# Minibinder mutants against a YggU-like protein

The target was a YggU-like protein from leotiomyceta.

Target sequence: MSAKSAIRFLAGTKKNPVGSLQLNCHVKPGASRVREGILSVSDEVIELCVSAQAREGEANKAVVKLFSEVLKKPKSEIQISHGMKSRDKTVVVSGVKEAEADAVRNVKEMLNKAVEEGT

Starting minibinder: SKEQMELLVEIMEEFIEDVEQFLEDIENGKVEAEEEDIEQYIFFGNLYATYFEDLFGEVKKLFKEDEKENFLKTYDKIEELLEKLEELLKKLQ

In silico complex, binder last:
Amino acid sequence: MSAKSAIRFLAGTKKNPVGSLQLNCHVKPGASRVREGILSVSDEVIELCVSAQAREGEANKAVVKLFSEVLKKPKSEIQISHGMKSRDKTVVVSGVKEAEADAVRNVKEMLNKAVEEGT
Amino acid sequence: SKEQMELLVEIMEEFIEDVEQFLEDIENGKVEAEEEDIEQYIFFGNLYATYFEDLFGEVKKLFKEDEKENFLKTYDKIEELLEKLEELLKKLQ
Repeated sequence: MSAKSAIRFLAGTKKNPVGSLQLNCHVKPGASRVREGILSVSDEVIELCVSAQAREGEANKAVVKLFSEVLKKPKSEIQISHGMKSRDKTVVVSGVKEAEADAVRNVKEMLNKAVEEGT
Repeated sequence: SKEQMELLVEIMEEFIEDVEQFLEDIENGKVEAEEEDIEQYIFFGNLYATYFEDLFGEVKKLFKEDEKENFLKTYDKIEELLEKLEELLKKLQ
């Protein structure tokens, strides 16, 4: 198994007890003829494509919007922490109050549902 | 926990690599510096630094001295990059 998981949970601290999820993504911007959405979820990477123009800023906004819709979370809780100029991006879901096991399972279920609905 | 500290440092190292590549690409003319990208890096750099300070304070006794030194090198690198990012942002404003 890979040492790096597609979905990684960062617990809060005593001063900030709310956790977050780090999502390892590979993005195909400018996919005008490719299925838009979550393409696949593996142990190491979430593959997705977005229908926005190939400009990097527009692609990042489309990624945030996609995860907001798929995970049913407000855009303010979805941010790209690094990889802004790369197709390999880390998306952070903040405000995670669930225990790690429940949070990871719920996100996996929502992503897999999105893959099924897009086919 | 010990695993959470190791995970945080791993994520910080990924962040550092991305920021270093970003800054190198700007220096080499491959990427134009945009305020939005710089501000986002600063936001997460400060966030990771804060998480490190809190978590390391809680769990540092669980680690060997060489492990603690390596974690602190990663933290120091974040602070160094934050200074460079702040300077870059000021030039654009």

All structures and changes in binding described here were computed, not measured.

## Y51->Q and E58->D

In the binder's second helix, Y51 rested on target L10, while E58 lay against target K14 and hydrogen-bonded to its backbone. Relative to the starting design, the first template, this mutant was predicted to bind far worse.

Q51 only grazed target L10 and T13. D58 formed a salt bridge with target K14 but lacked the backbone bond, and binder Y48 lost its bond to target S81. The new charge pair probably could not repay these losses. The template was kept.

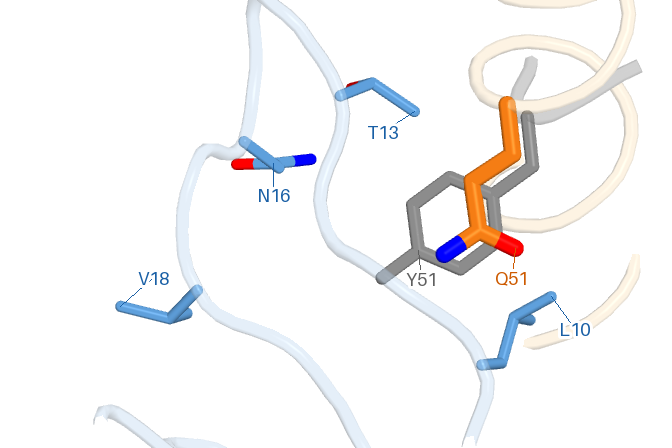
Y51->Q beside target L10 and T13, with the old side chain gray, the new one orange and target residues blue. Dashes in these pictures mark polar contacts in a single prediction; some don't hold up in repeat predictions, and the text doesn't count them.

## E10->W, E14->R and F44->Y

On the binder's first helix, E10 paired with target R8, and E14 paired with target K4 and R8 and touched H82. On the second, F44 covered target Q79, S81 and V92. For this mutant, predicted binding deteriorated sharply.

No reliable pose emerged, so the new contacts were unknown. Removing both acids and putting arginine opposite a basic patch was a plausible cause, though the tyrosine may have contributed. All three mutations were dropped.

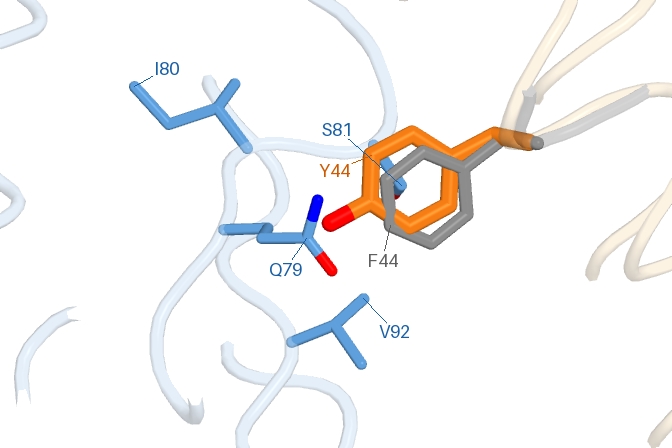
F44->Y, laid onto the earlier design's pose, near target Q79, S81 and V92.

## F22->Y and F44->M

F22, in the binder's first helix, leaned on target K85, and F44 lay across target strand residues Q79, S81 and V92. In this model, the pair left the binder much worse at binding.

Both replacements kept those partners. Binder F43 and Y48 gained packing nearby, but binder E14 and F15 came away from target H82, and L7 from target R8. The first helix may have been seated less well, although the contacts did not reveal which mutation was responsible. The template stood.

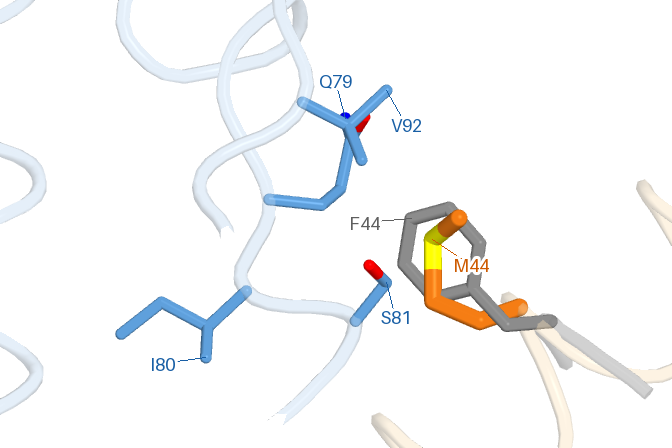
F44->M beside target Q79, I80, S81 and V92.

## L7->E, V31->E and Y51->L

Binder L7, in the first helix, touched target R8 and L10. The loop residue V31 met target K85, and Y51 met target L10. With these mutations, the modelled interaction was strongly disfavoured.

E31 gained a salt bridge to target K85 but sat near the like-charged target E56. Neither E7 nor L51 packed against target L10, and binder Q4 lost it too. Uncovering that hydrophobic side chain likely cost more than the bridge supplied, and nothing was carried forward.

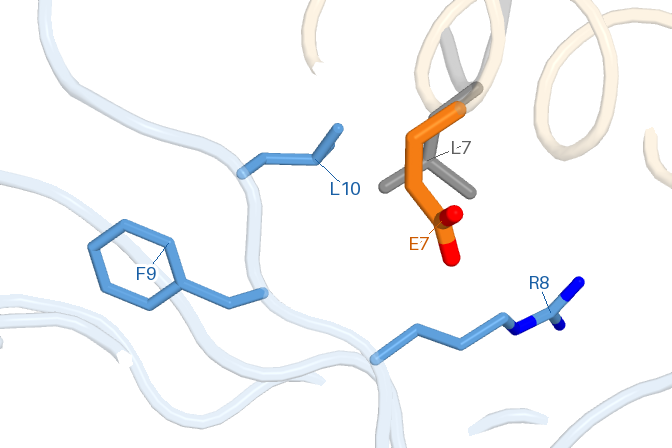
L7->E beside target R8, F9 and L10.

## F15->L, Q40->S and Y48->F

Binder F15, in the first helix, sat against target H82. In the second, Q40 bonded to the backbone of target I80 and touched M84, while Y48 bonded to target S81. The predicted effect on binding was highly unfavourable.

The smaller L15 and S40 hardly reached the target. F48 found target L10 but had no hydroxyl for S81. Despite new bonds to target H82 from binder E14 and D18, the hold on target K85 loosened. Lost reach and polar anchoring probably combined, and the template was retained.

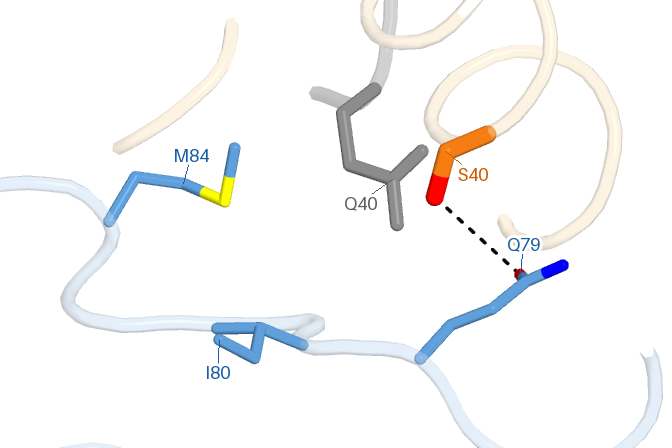
Q40->S near target Q79, I80 and M84.

## F44->M and D54->E

Binder F44 covered target Q79, S81 and V92. Farther along its helix, D54 lay against target T13 and K15, forming a salt bridge with the lysine. Following these mutations, the binder was expected to bind much less tightly.

The complex could not be modelled with confidence, leaving no contacts to explain why such modest changes fared so poorly. The mutant was set aside.

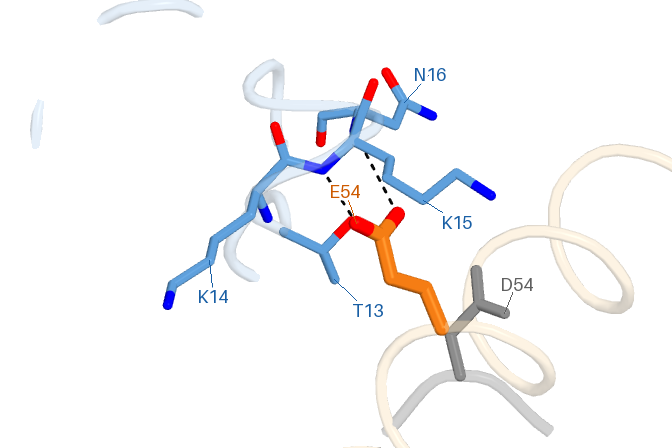
D54->E beside the target loop from T13 to N16.

## I11->Q and E34->R

I11, in the binder's first helix, contacted target L10 and Q22, and the loop residue E34 paired with target K85. Relative to the template, this mutant probably bound far worse, according to the prediction.

Again there was no dependable pose. A polar group in a hydrophobic contact and a positive charge facing lysine were both plausible liabilities, but they could not be separated. The template remained.

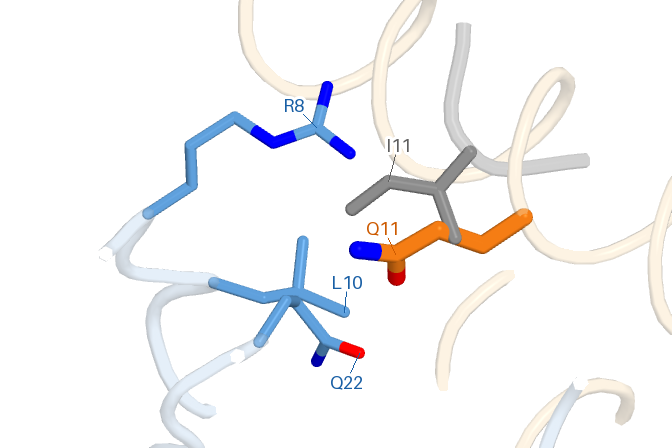
I11->Q near target R8, L10 and Q22.

## F43->Y, F44->M and E65->K

Binder F43 just brushed target Q79, beside F44 on target Q79, S81 and V92. E65, in the binder's third helix, had no lasting target contact. For this mutant, predicted binding improved, and it became the template.

Y43 packed against target Q79, while M44 kept target Q79 and S81 but released V92. K65 stayed off the interface. Binder I11 and F15 gained backbone hydrogen bonds to target H82, and D37 reached target M84, though some other packing was lost. Tyrosine and flexible methionine may have let the helices settle better together. Since F44->M had also appeared in two poorer mutants, it could not take the credit alone.

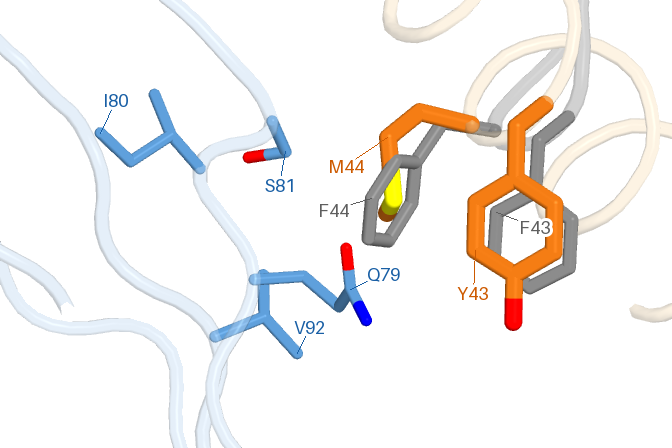
F44->M and F43->Y beside target Q79, S81 and V92.

## Y51->H and E79->K

In the new template, binder Y51 touched target L10 and T13 and bonded to the backbone of A11. Binder E79, in the third helix, made no regular target contact. In this model, the mutations left the binder better at binding, and both entered the template.

H51 gave up target T13 but kept the L10 packing and A11 bond, while K79 remained out of contact. A compact polar ring may suit this spot, where glutamine and leucine had lost their hold on L10. With no contact gained, however, the improvement was unexplained and could have involved either mutation.

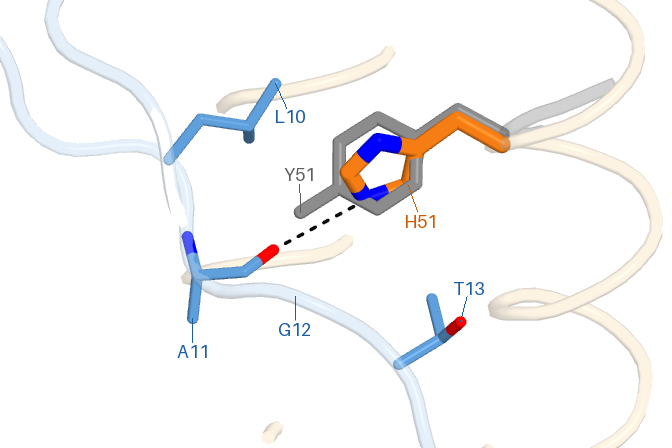
Y51->H beside target L10, A11, G12 and T13.

## E10->Q, K61->D and F63->L

Binder E10 formed a salt bridge with target R8. Binder K61, late in the second helix, and F63, in the following loop, had no stable target partners. Under these mutations, the predicted interaction was essentially unaffected.

Q10 only skimmed target K4 and R8, and D61 and L63 stayed clear. The E10 bridge therefore seemed dispensable, perhaps because binder E14 served the same basic patch. The template was unchanged.

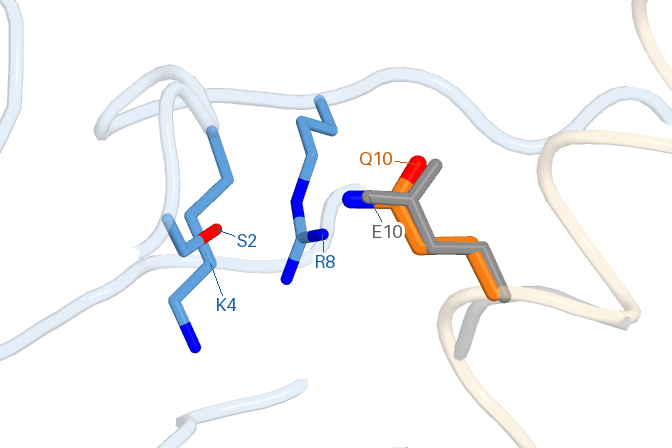
E10->Q near target S2, K4 and R8.

## L55->M and E80->S

L55, in the binder's second helix, lightly touched target T13, while E80 in its third helix had no persistent contact. The computed effect on binding was about nil.

The longer M55 packed against target T13, and S80 remained off the interface. Extra contact with this loop residue apparently added little, and neither mutation was adopted.

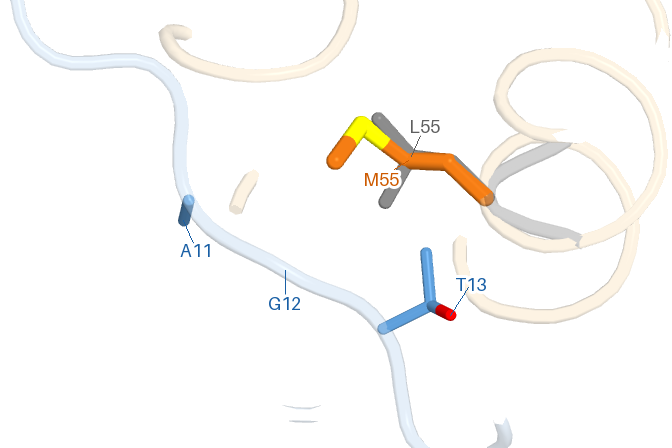
L55->M beside target A11, G12 and T13.

## E36->D and F63->L

E36, early in the binder's second helix, grazed target K61, and binder F63 lay outside the interface. Following these mutations, the binder was expected to bind about as tightly as the template.

Neither new residue held a target contact. Binder E34 no longer sat close to target E56, but relieving that like-charge pairing brought no evident benefit. Both mutated positions seemed peripheral, and the template stayed.

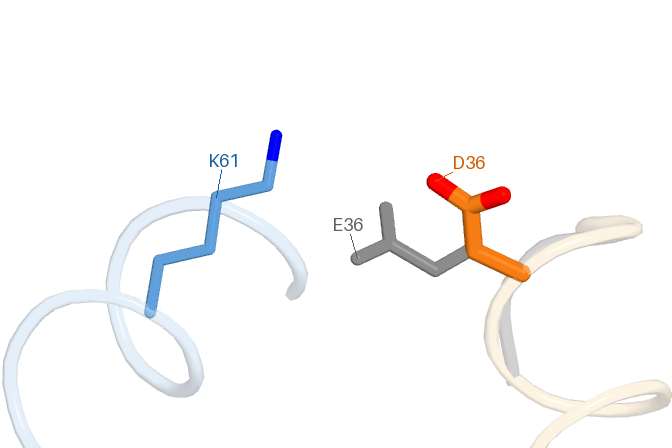
E36->D near target K61.

## L7->I, M44->Q and L55->E

Binder L7 rested on target L10, M44 spanned target Q79 and S81, and L55 brushed target T13. Relative to the template, this mutant was predicted to bind much worse.

I7 kept target L10 and E55 packed against target T13, but Q44 retained only target S81. Binder I11 and F15 lost their backbone bonds to target H82, although E14 and Y41 now touched it. A polar amide at 44 may have fitted the strand surface poorly, but it was not tested alone. The mutant was discarded.

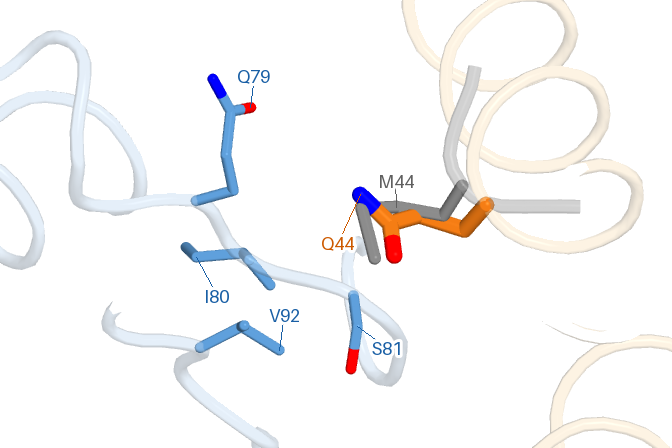
M44->Q beside target Q79, I80, S81 and V92.

## Q4->W and L7->Y

Near the binder's N-terminus, Q4 bonded to the backbone of target F9 and A11 and touched L10 and A11. Binder L7 also met target L10. For this mutant, modelled binding deteriorated markedly.

W4 packed along target F9 to A11 without the backbone bonds, and Y7 kept target L10 and added a bond to Q22. Farther along, binder E14 lost its bridge to target R8, while I11 lost its bond and F15 its packing at target H82. The bulky rings probably disturbed the first helix, and the template was kept.

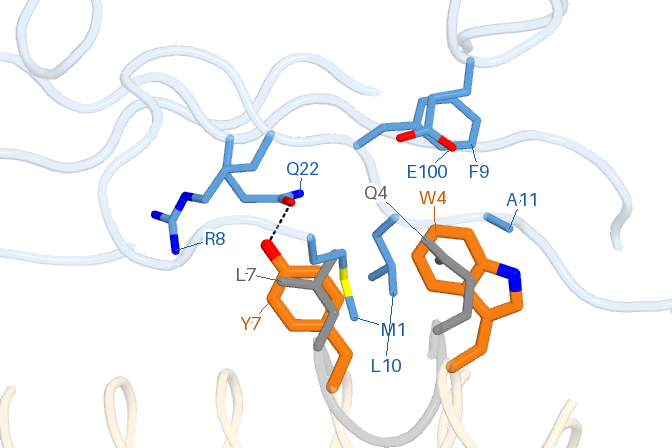
Q4->W and L7->Y beside target R8, F9, L10, A11 and Q22.

## Q40->A, L55->K and E58->K

Binder Q40 bonded to target Q79 and the I80 backbone and touched M84. L55 grazed target T13, and E58 lay against target T13 and K14, bonding to the latter's backbone. In this model, the mutations left the binder far worse at binding.

The pose shifted. K55 packed against target T13, but A40 and K58 had no steady partners. Alanine removed a polar anchor, and the added lysines may have been repelled by target K14 and K15. None was retained.

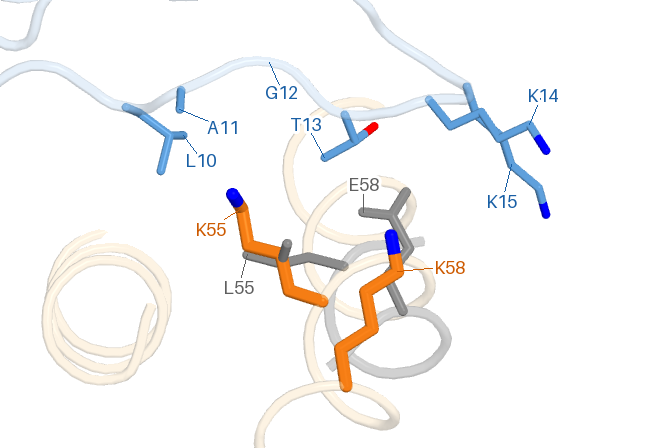
L55->K and E58->K near target T13, K14 and K15.

## D37->E and E58->D

D37, in the binder's second helix, touched target M84 and K85 and paired with the lysine's charge. Binder E58 held target T13 and K14. With these mutations, the predicted interaction was disfavoured, though less severely than in the preceding mutant.

E37 preserved its contacts, but binder E34 lost its bridge to target K85, and I11 its bond to target H82. D58 touched only target K14, again without the backbone bond. Side-chain length seemed to matter even with charge conserved. The template stood.

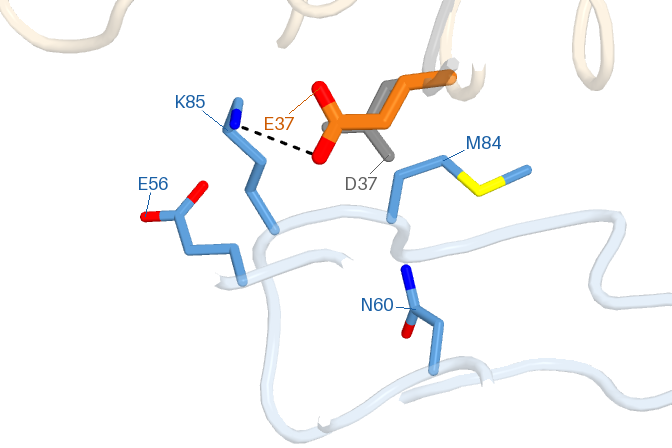
D37->E near target E56, M84 and K85.

## E34->D, Y43->R and D54->G

Binder E34 paired with target K85 while lying near target E56. Y43 rested on target Q79, and D54 on target T13 and K15. The computed effect on binding was strongly unfavourable.

D34 scarcely reached target K85, R43 found no steady partner, and G54 only grazed target T13. The backbone bonds from binder I11 and F15 to target H82 also disappeared. Weakening several separate sites probably accounted for the decline, and the mutations were dropped.

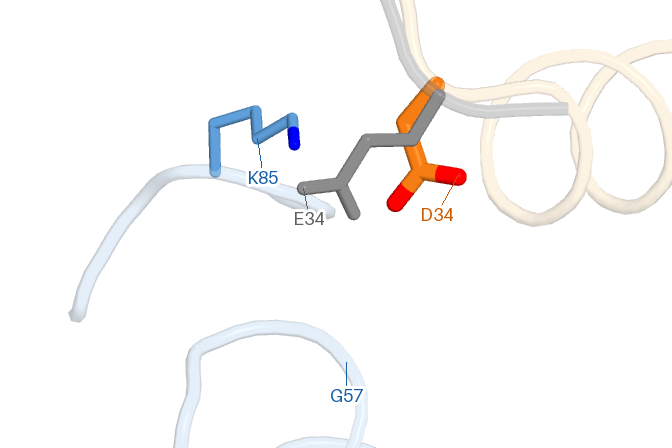
E34->D near target G57 and K85.

## The final design

The best design carried F43->Y, F44->M, Y51->H, E65->K and E79->K. It was predicted to bind far better than the starting design, with a confidently modelled interface.

Final sequence: SKEQMELLVEIMEEFIEDVEQFLEDIENGKVEAEEEDIEQYIYMGNLYATHFEDLFGEVKKLFKKDEKENFLKTYDKIKELLEKLEELLKKLQ

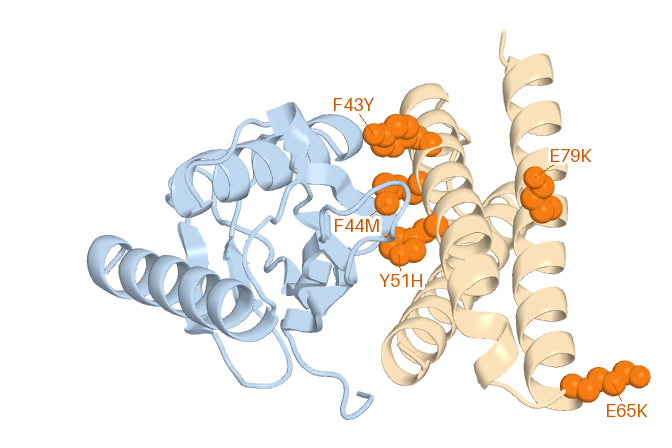
The final complex, with the target pale blue, the binder pale orange and side chains that differ from the start as orange spheres.

## What this target wants

Because mutations came in groups, these preferences are inferences. The predictions favour hydrophobic cover for target L10 from binder L7, L8 and a polar ring at 51, with I11 alongside on target Q22. Binder Q4 and H51 supply hydrogen bonds to the neighbouring target backbone.

Along target Q79 to M84, they favour glutamine at binder 40, tyrosine at 43 together with methionine at 44, and a hydroxyl-bearing ring at 48. Binder F15 and D18 pack against target H82. The backbone bond from binder I11 to H82 vanished in every poorer mutant of the final template.

The target's basic patches appear to want acids of the right length: binder E14 for target K4 and R8, E34 and D37 for target K85, and D54 and E58 for the target loop from T13 to K15. Binder positions 10, 36, 55, 61, 63 and 80 tolerated at least one substitution. The predictions argue against positive charges facing the basic patches, bulky rings at binder 4 and 7 together, and shortening side chains that reach the target's backbone.